# Substitutions in an antibody Fv against a cupin domain protein

The target is a cupin domain-containing protein from Bacillaceae: MEIKNISDFTNDNKVLKKVVYRTDYSTTVLVKLAPGGEVAEHNHPKHDIFVQVVGGEVKFVVNGEEHELSKDHLLRLEGHEKVSLQNNTEADATVYIILSKQ

The starting antibody Fv has these heavy and light variable domains: VH: QVQLVQSGAEVKKPGASVKVSCKASGYDEDTPLTHWVRQAPGQGLEWMGWIHRRRNNTNYAQKFQGRVTMTRDTSISTAYMELSRLRSDDTAVYYCARNIYDPGSYYYYYFAYWGQGTLVTVSS VL: DIQMTQSPSSLSASVGDRVTITCRASQSIKFRLNWYQQKPGKAPKLLIYASSKLESGVPSRFSGSGSGTDFTLTISSLQPEDFATYYCQQSRNLTYTFGQGTKVEIK

Structure prediction before any mutation:
Amino acid sequence: MEIKNISDFTNDNKVLKKVVYRTDYSTTVLVKLAPGGEVAEHNHPKHDIFVQVVGGEVKFVVNGEEHELSKDHLLRLEGHEKVSLQNNTEADATVYIILSKQ
Amino acid sequence: QVQLVQSGAEVKKPGASVKVSCKASGYDEDTPLTHWVRQAPGQGLEWMGWIHRRRNNTNYAQKFQGRVTMTRDTSISTAYMELSRLRSDDTAVYYCARNIYDPGSYYYYYFAYWGQGTLVTVSS
Amino acid sequence: DIQMTQSPSSLSASVGDRVTITCRASQSIKFRLNWYQQKPGKAPKLLIYASSKLESGVPSRFSGSGSGTDFTLTISSLQPEDFATYYCQQSRNLTYTFGQGTKVEIK
């Protein structure tokens, strides 16, 4: 059993991207975005992708479509789908991502 | 309540640089960005850019890219704006300002706190 | 950067008049527009945020409307203390651009 607190992952830069847990079948990632922070377009082949916006608001661009998601929004992506993230607000934003091997 | 106190008036020659300070007191955690806005005599307000309170994170208006540098010293709650290669049309009152954001919405922010302004005169 | 065009640049009106000031953005800013009042020698004061939301303590004669690119500030019954310059300001995508201002003079 491993217990961690999101508040312990401090972000002194525009972007924090940190693996939280890794198992044989799953990787979980915490992304913290300061104002203007972004994650470039990418995908995760051979994975199912599950996303929760933990706090703030994040613009997700998936296949050219913009989705502004906020706290408690859940998103599921297929691994071939390309996604980028951007924080266009003055508040910090936090996203938790589960990458599950297919 | 946040209070913003700026450094005093300055007179500069063309080609010089100026560095204006903005010290915050009564600090509120809800105001993460310090903005700089200037106003030439008899003219309108002109946003110059912002700097994050703690992070090395800035955004400058296009007009000032390459001439403006914003920094801060978190140990004394002070933000700085430096404008280089001054010319006479840089004569203005320079304000620091801070936003409030609504905790229930991240879309709505406005300049709630303003410094008293710093007059910078550039004369040849 | 998003450009803001404000109209008119100045106007004269009488106490009791309805005053309308417009602001147009060079691209959509959704509802992310603020209105400020500035009196001579003072820092600007917020009147309206998010296009139409009245700041606490601002008289109800002030109202704002619009979305996308076209926005309006209205003073329903002009008062002597409303002599000032008014600025719109967009705040989309962490950039902040002011209109050039509208000076309102009381006859």
């Amino acid at each position: 059993m491993e217990i961690k607190n999101i508040s312990d992952f401090t972000n002194d830069n525009k972007v924090l991207k940190k693996v939280v847990y890794r198992t044989d079948y799953s990787t979980t990632v915490l992304v913290k975005l300061a104002p203007g922070g972004e994650v470039a377009e990418h995908n995760h082949p051979k994975h199912d992708i599950f996303v929760q916006v933990v706090g703030g608001e994040v613009k997700f661009v998936v296949n050219g479509e913009e989705h502004e998601l906020s706290k408690d929004h859940l998103l599921r992506l297929e691994g071939h789908e390309k996604v980028s993230l951007q924080n266009n607000t003055e508040a910090d934003a936090t996203v938790y991502i589960i990458l599950s091997k297919q | 309540q946040v209070q913003l106190v700026q450094s005093g008036a300055e007179v500069k020659k063309p080609g010089a640089s100026v560095k204006v300070s903005c010290k915050a007191s009564g600090y509120d955690e809800d105001t993460p960005l310090t903005h700089w806005v200037r106003q030439a005599p008899g003219q309108g307000l002109e946003w110059m850019g912002w700097i994050h309170r703690r992070r090395n994170n800035t955004n400058y208006a296009q007009k000032f890219q390459g001439r403006v540098t914003m920094t801060r010293d978190t140990s004394i709650s002070t933000a700085y704006m430096e404008l280089s290669r001054l010319r006479s049309d840089d004569t203005a009152v320079y304000y620091c300002a801070r936003n409030i954001y609504d905790p229930g919405s991240y879309y709505y922010y406005y300049f709630a706190y303003w410094g008293q302004g710093t007059l910078v005169t550039v004369s040849s | 950067d998003i450009q803001m065009t404000q109209s008119p640049s100045s106007l004269s009106a009488s106490v009791g008049d309805r005053v309308t000031i417009t602001c147009r953005a060079s691209q959509s800013i959704k509802f992310r527009l603020n209105w400020y009042q500035q009196k001579p020698g003072k820092a600007p004061k917020l009147l309206i945020y998010a296009s139409s939301k009245l700041e606490s303590g601002v008289p109800s004669r002030f109202s704002g409307s619009g979305s996308g690119t076209d926005f309006t500030l209205t003073i329903s019954s002009l008062q002597p203390e409303d002599f000032a310059t008014y600025y719109c300001q967009q705040s989309r995508n962490l950039t902040y651009t002011f209109g050039q201002g509208t000076k309102v003079e009381i006859k």

The site combines target loops at Asn11–Lys14, Ala34–Pro35 and Asn88–Asp92 with strands carrying the acidic Glu57, Glu66 and Glu68. Antibody residues are called heavy or light and numbered sequentially along each chain. All structures and outcomes here come from computation, not experiment.

## Round 1: heavy L33V, heavy H52N, light Y96R

How does the starting design respond to changes in CDR-H1, H2 and L3 together?

Result: Predicted binding is reduced. Heavy Leu33 and light Tyr96 originally meet target Glu90, and heavy His52 rests against target Pro35. The variant has no reliable pose, so no single substitution can be blamed. The starting design remains the current lead.

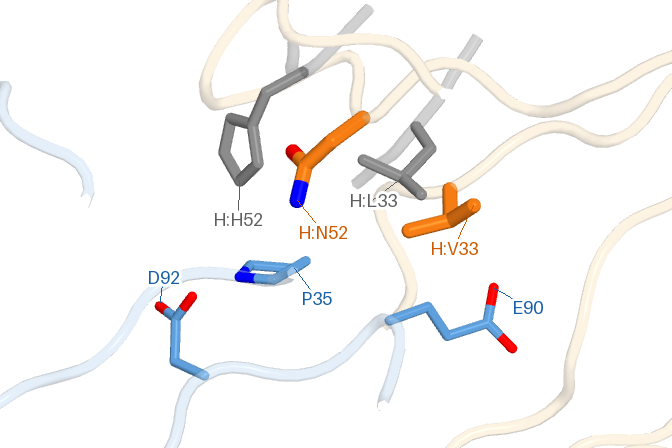
Heavy L33V and H52N near target Pro35, Glu90 and Asp92, with old side chains gray, new ones orange and target residues blue. Each close-up shows one of several predicted models, with close polar atoms joined by dashes; the description keeps to bonds found in a majority of the models.

## Round 2: heavy Y109F

What happens when this CDR-H3 tyrosine loses its hydroxyl?

Result: The substitution is predicted to be harmless. Phenylalanine lies against target Thr89 and Glu90 as tyrosine did, although heavy Tyr106 loses touch with target Glu57. The ring appears sufficient in this setting. The current lead stays.

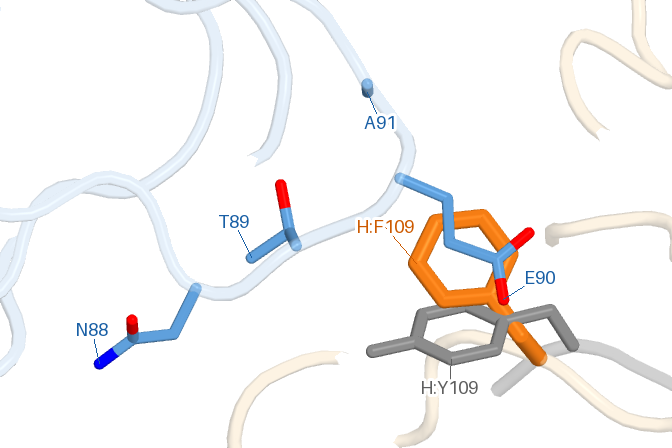
Heavy Y109F beside target Asn88, Thr89, Glu90 and Ala91.

## Round 3: heavy R55E, Y106D, Y109D

What do three acidic side chains in CDR-H2 and H3 do?

Result: They are predicted to diminish binding and are dropped. Heavy Arg55 had a salt bridge to target Asp92 and hydrogen bonds to the backbone of target Asn11 and Asn13, while the tyrosines covered target Gly56, Glu57 and Thr89–Ala91. No dependable pose emerges. Repulsion from this acidic surface is a plausible cause, as is lost packing.

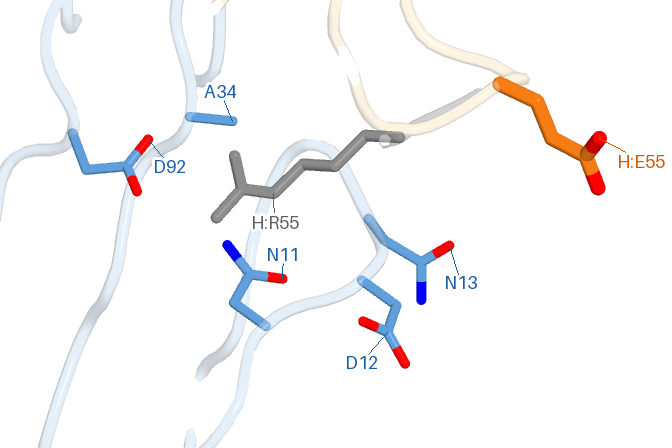
Heavy R55E, laid onto the earlier design's pose, with target Asn11, Asp12, Asn13, Ala34 and Asp92.

## Round 4: heavy H35R

How does arginine compare with histidine in CDR-H1?

Result: Predicted binding is essentially unchanged. Histidine only grazes target Glu90, whereas arginine forms a salt bridge with it. Meanwhile heavy Asn99 stops packing against that glutamate and heavy Tyr106 leaves target Glu57, which may cancel the benefit. Histidine stays.

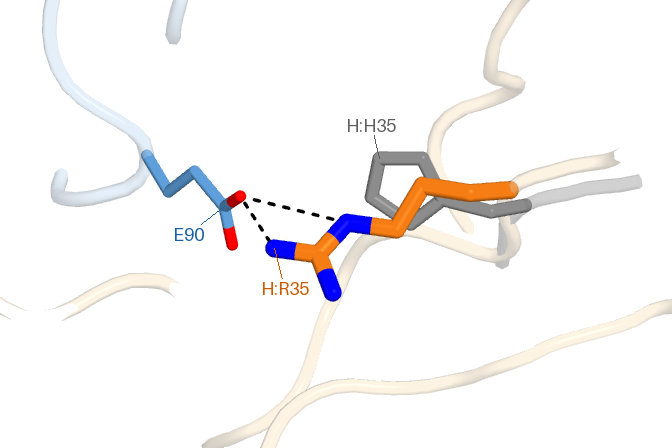
Heavy H35R beside target Glu90.

## Round 5: light R32K

What follows from exchanging one positive side chain for another in CDR-L1?

Result: This is a predicted gain, and the variant becomes the current lead. Arginine formed a salt bridge with target Glu57, yet lysine has no persistent target contact in this model. The contacts do not explain the improvement.

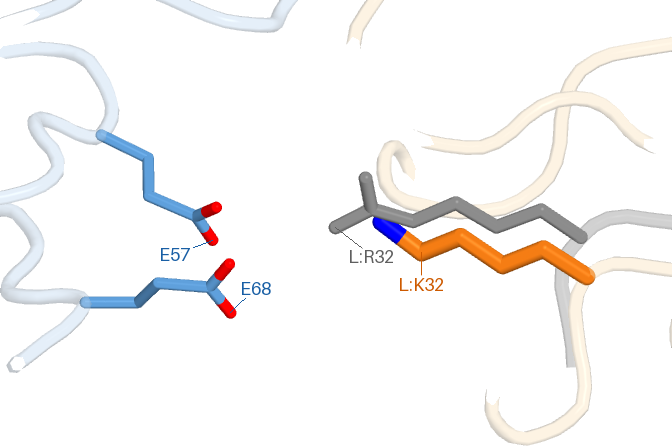
Light R32K with target Glu57 and Glu68.

## Round 6: heavy N57Q

What is the effect of lengthening this CDR-H2 amide by one carbon?

Result: The substitution is predicted to be harmful and is discarded. Asparagine sits against target Lys14 and hydrogen-bonds to the backbone of target Pro35. Glutamine leaves the pose uncertain, perhaps because the longer side chain does not fit there.

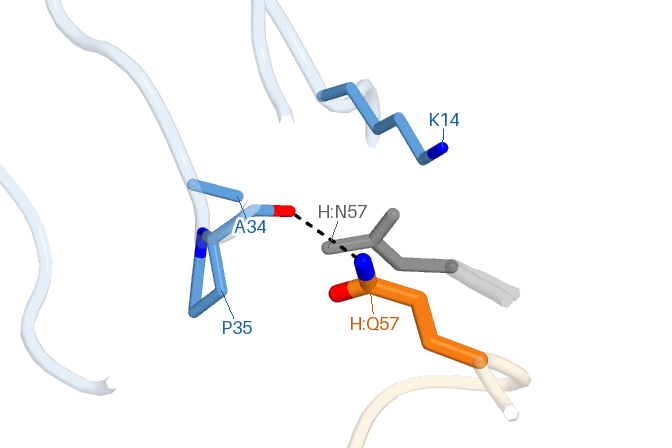
Heavy N57Q near target Lys14, Ala34 and Pro35.

## Round 7: heavy L33Y

How does an aromatic ring fare in place of this CDR-H1 leucine?

Result: The predicted loss is large, so leucine stays. It nestles against target Glu90, whereas tyrosine yields no trustworthy pose. A bigger, rigid side chain probably crowds this part of the interface.

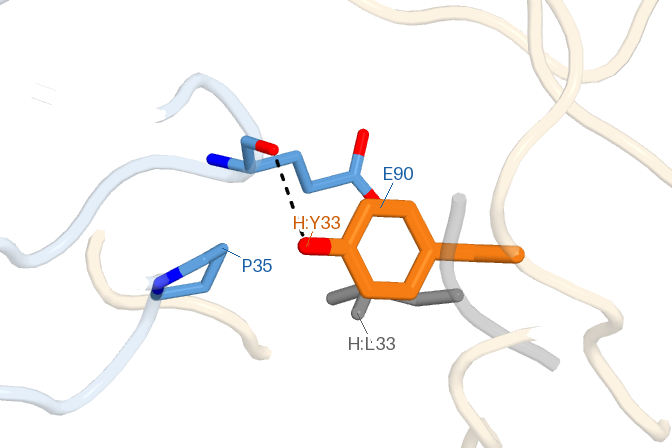
Heavy L33Y near target Pro35 and Glu90.

## Round 8: heavy L33F, heavy Y107Q, light L94D

What comes of combining these changes in CDR-H1, H3 and L3?

Result: The variant is far inferior by the score and is set aside. In the current lead, heavy Leu33 meets target Glu90, heavy Tyr107 hydrogen-bonds to target Glu57, and light Leu94 spans target Pro35 and Asn88–Glu90. The variant cannot be placed with confidence. Another ring at heavy 33 and an acid beside target Glu90 are both suspects, but neither is isolated.

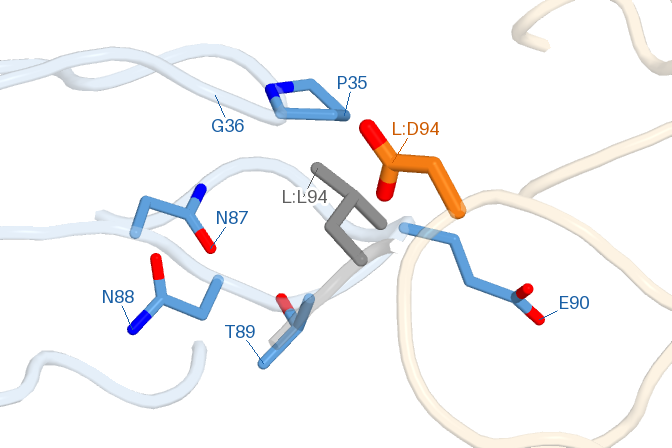
Light L94D with target Pro35, Gly36 and Asn87–Glu90.

## Round 9: heavy N99S

What does a smaller polar residue do at the base of CDR-H3?

Result: Predicted binding holds about level, and the current lead stays. Serine preserves asparagine's hydrogen bond to target Glu90 but not its packing. Heavy Tyr109 gains a hydrogen bond to the backbone of target Ala91, possibly compensating.

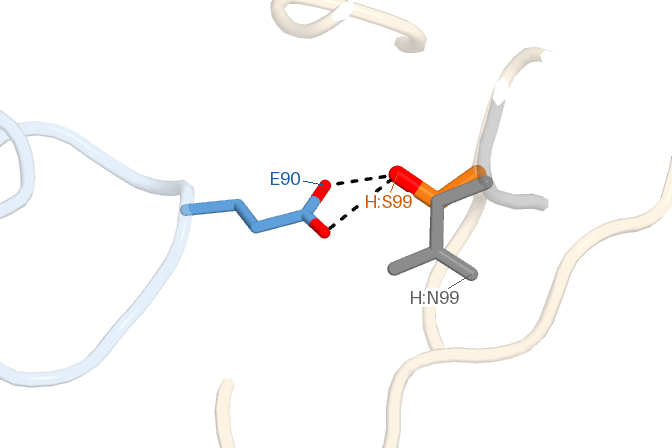
Heavy N99S beside target Glu90.

## Round 10: heavy N99A

What does alanine do at the same position?

Result: It is predicted to boost binding greatly, and it joins light Lys32 in the current lead. Alanine scarcely reaches target Glu90, giving up asparagine's hydrogen bond, and heavy Tyr107 loses its hydrogen bond to target Glu57. These losses cannot account for the gain. Since serine made little difference, small size alone seems insufficient; a small nonpolar residue may let its neighbours settle better around the glutamate.

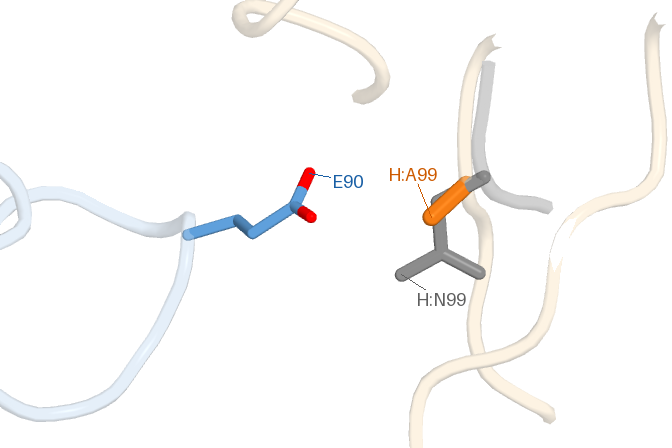
Heavy N99A beside target Glu90.

## Round 11: heavy Y109F

How does this substitution fare with heavy Ala99 in place?

Result: It is now predicted to be harmful and is not kept. In the current lead, heavy Tyr109 hydrogen-bonds to the backbone of target Glu90, a bond absent in round 2. Phenylalanine lies along target Thr89–Ala91 but lacks that bond, and heavy Trp50 loses target Pro35. The hydroxyl seems to matter once it has a partner.

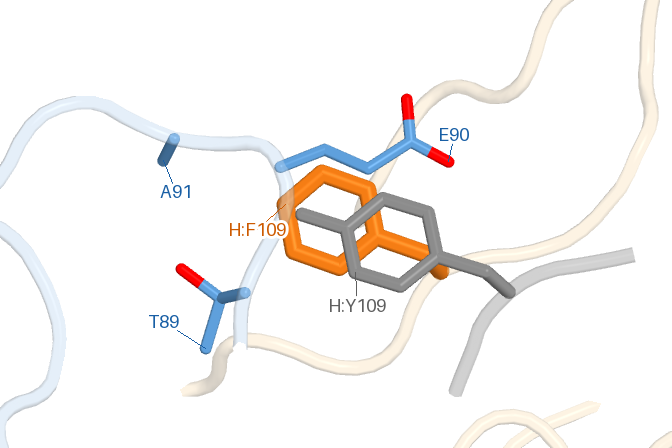
Heavy Y109F with target Thr89, Glu90 and Ala91.

## Round 12: heavy Y109L

How does an aliphatic side chain compare with the tyrosine?

Result: Predicted binding is sharply reduced, so tyrosine stays. Leucine keeps no lasting hold on the target, and heavy Tyr107 slips off target Glu57 and Thr89. Heavy Tyr110 picks up target Glu90, apparently without making up the difference. The larger loss than with phenylalanine suggests that the ring matters as well as the hydroxyl.

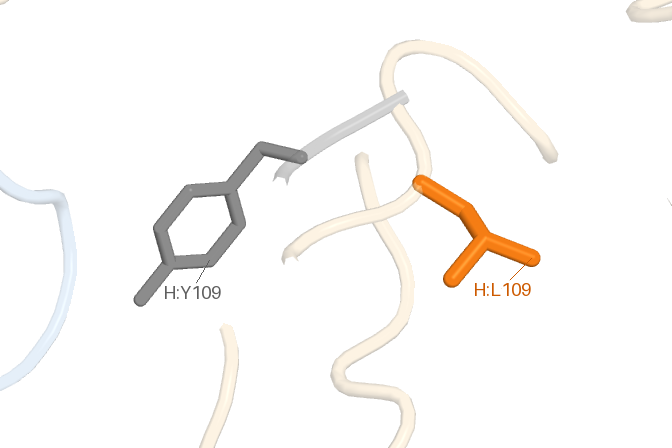
Heavy Y109L, with the old binder laid onto the new pose and no target residue close enough to draw.

## Round 13: heavy N56G, Y107F, Y109T

What happens with glycine in CDR-H2 and two CDR-H3 tyrosines replaced?

Result: A large predicted loss rules this combination out. Heavy Gly56 gives up a marginal contact with target Asp12, and heavy Phe107 keeps target Gly56 and Glu57 but trades Thr89 for Ser70. Heavy Thr109 still touches target Glu90, without the backbone hydrogen bond or the contact with target Thr89. Rounds 11 and 12 make heavy 109 a likely contributor, though the effects are not separated.

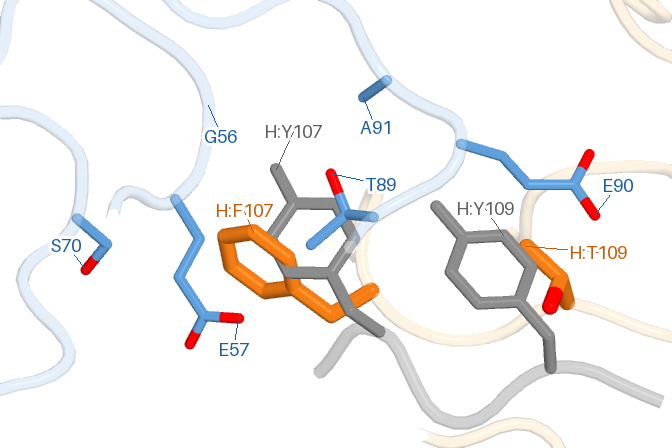
Heavy Y107F and Y109T with target Gly56, Glu57, Ser70 and Thr89–Ala91.

## Round 14: heavy P32V, heavy A99F, light K30R

How do these changes in CDR-H1, H3 and L1 act together?

Result: They are predicted to diminish binding severely and are dropped. Heavy Pro32 and Ala99 had bordered target Glu90, and light Lys30 had paired with target Glu68. No convincing pose remains. A bulky ring at heavy 99 could crowd the glutamate, but any of the three may contribute.

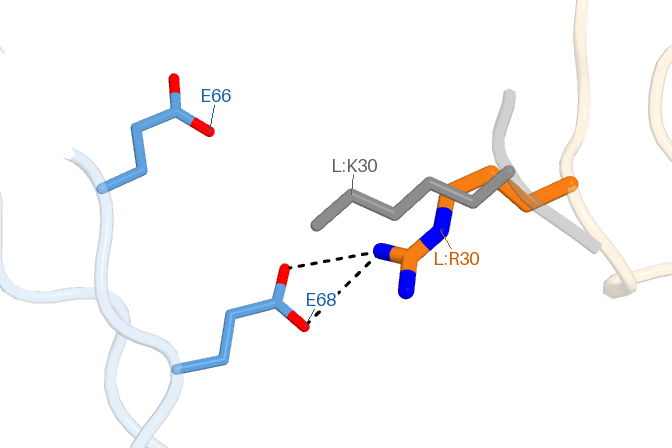
Light K30R near target Glu66 and Glu68.

## Round 15: heavy N57T

How does a short, branched side chain serve at this CDR-H2 position?

Result: The substitution is predicted to be harmless, and the current lead stays. Threonine keeps the contact with target Lys14 but loses the hydrogen bond to the backbone of target Pro35. That bond looks dispensable, so glutamine's loss in round 6 more likely reflects its length.

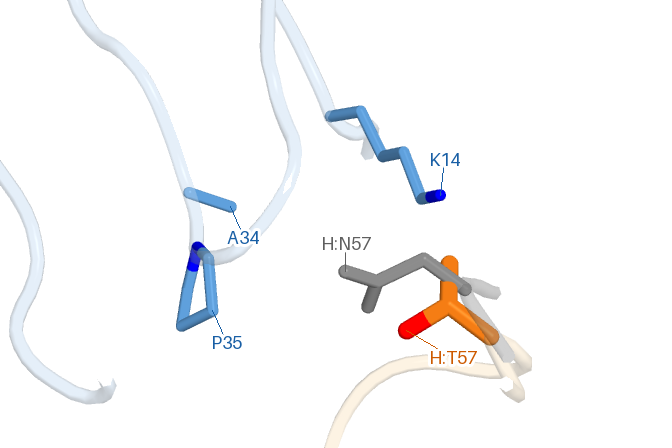
Heavy N57T near target Lys14, Ala34 and Pro35.

## Round 16: heavy N56G, heavy N57T, light R92Y

What happens when two CDR-H2 changes accompany a tyrosine in CDR-L3?

Result: Predicted binding is improved, and all three enter the current lead. Heavy Gly56 makes no stable contact, heavy Thr57 rests on target Lys14, and the backbone of heavy Thr58 gains a hydrogen bond to that lysine. Light Tyr92 replaces arginine's salt bridge to target Glu66 with a hydrogen bond, while light Asn93 loses its bond to target Asn88. Glycine's flexibility may help CDR-H2 settle, but the credit cannot be assigned to one substitution.

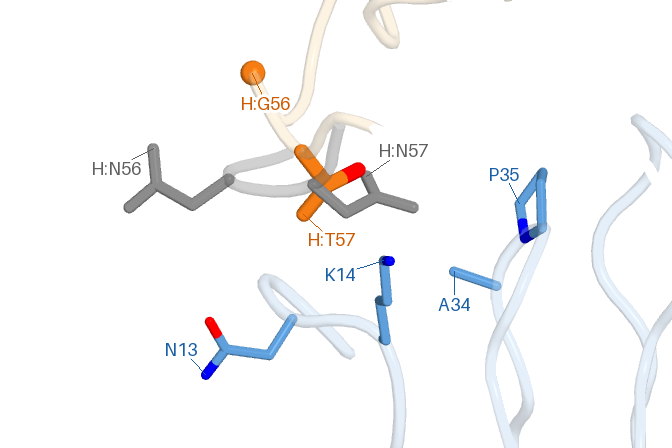
Heavy N57T and N56G with target Asn13, Lys14, Ala34 and Pro35.

## Round 17: heavy Y109F

What does phenylalanine do in this updated setting?

Result: The variant is inferior by the score, and tyrosine stays. The ring still covers target Thr89 and Glu90, but the backbone hydrogen bond disappears, as in round 11. New packing by heavy Tyr107 on target Ala91 and light Tyr96 on target Glu90 does not appear to compensate.

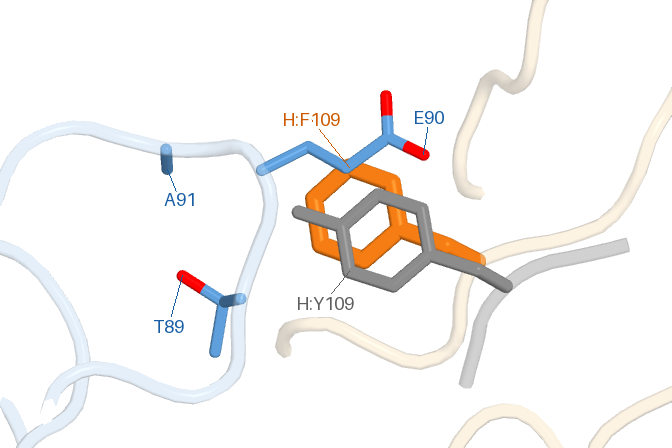
Heavy Y109F with target Thr89, Glu90 and Ala91.

## Round 18: heavy S105I, heavy Y109F, light K53S

How does the same phenylalanine fare alongside other changes in CDR-H3 and L2?

Result: The combination is predicted to be harmful and is not kept. Neither heavy 105 nor light 53 engages the target steadily, before or after. Heavy Phe109 shifts from target Thr89 toward Ala91 and again lacks the hydrogen bond, which could be enough to explain the loss.

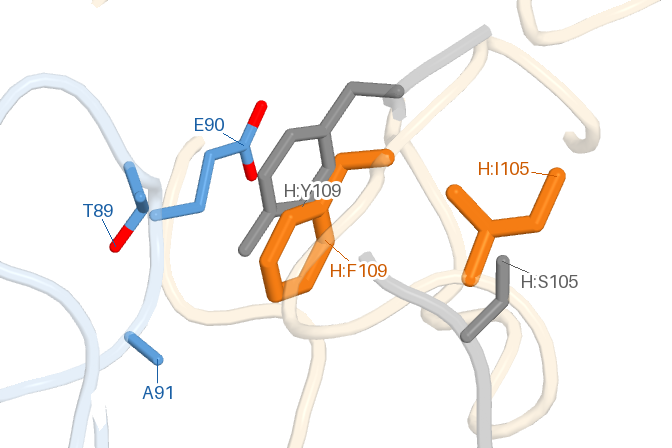
Heavy Y109F and S105I with target Thr89, Glu90 and Ala91.

## The resulting design and what the target asks for

The best design comes from round 16 and carries heavy N56G, N57T and N99A with light R32K and R92Y: VH: QVQLVQSGAEVKKPGASVKVSCKASGYDEDTPLTHWVRQAPGQGLEWMGWIHRRRGTTNYAQKFQGRVTMTRDTSISTAYMELSRLRSDDTAVYYCARAIYDPGSYYYYYFAYWGQGTLVTVSS VL: DIQMTQSPSSLSASVGDRVTITCRASQSIKFKLNWYQQKPGKAPKLLIYASSKLESGVPSRFSGSGSGTDFTLTISSLQPEDFATYYCQQSYNLTYTFGQGTKVEIK

Its interface is modelled with confidence, and its predicted binding is far better than that of the starting design.

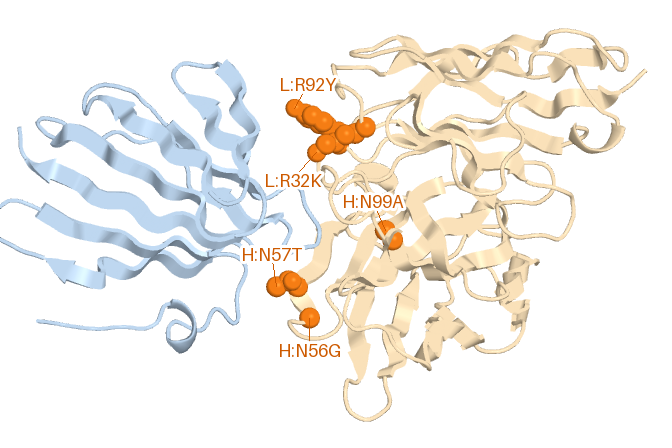
The whole final complex, with the target pale blue, the binder pale orange and side chains that differ from the start as orange spheres.

The predictions favor a close fit around target Glu90. Heavy Pro32, heavy Leu33 and light Leu94 pack against it, while heavy His35 and light Tyr96 supply hydrogen bonds. Heavy 109 does best as tyrosine, combining a ring with a hydrogen bond to the target backbone, and heavy 99 does best as alanine.

Nearby, the favored design surrounds target Pro35 with both leucines and the rings of heavy Trp50 and His52, and lays heavy Tyr107 over target Gly56, Glu57 and Thr89. A short side chain at heavy 57 suits target Lys14. Positive and hydrogen-bonding groups meet the outer acids: heavy Arg55 pairs with target Asp92, light Lys30 with target Glu66 and Glu68, light Lys32 now with target Glu68, and light Tyr92 with target Glu66.

The predictions argue against tyrosine at heavy 33, glutamine at heavy 57 and replacing heavy Tyr109. Added acids and a ring at heavy 99 also look unfavorable, though they were tried only in combinations. Nor do they reward polar contacts for their own sake: an extra salt bridge to target Glu90 changed little, and the largest predicted gain came with the removal of a hydrogen bond to it.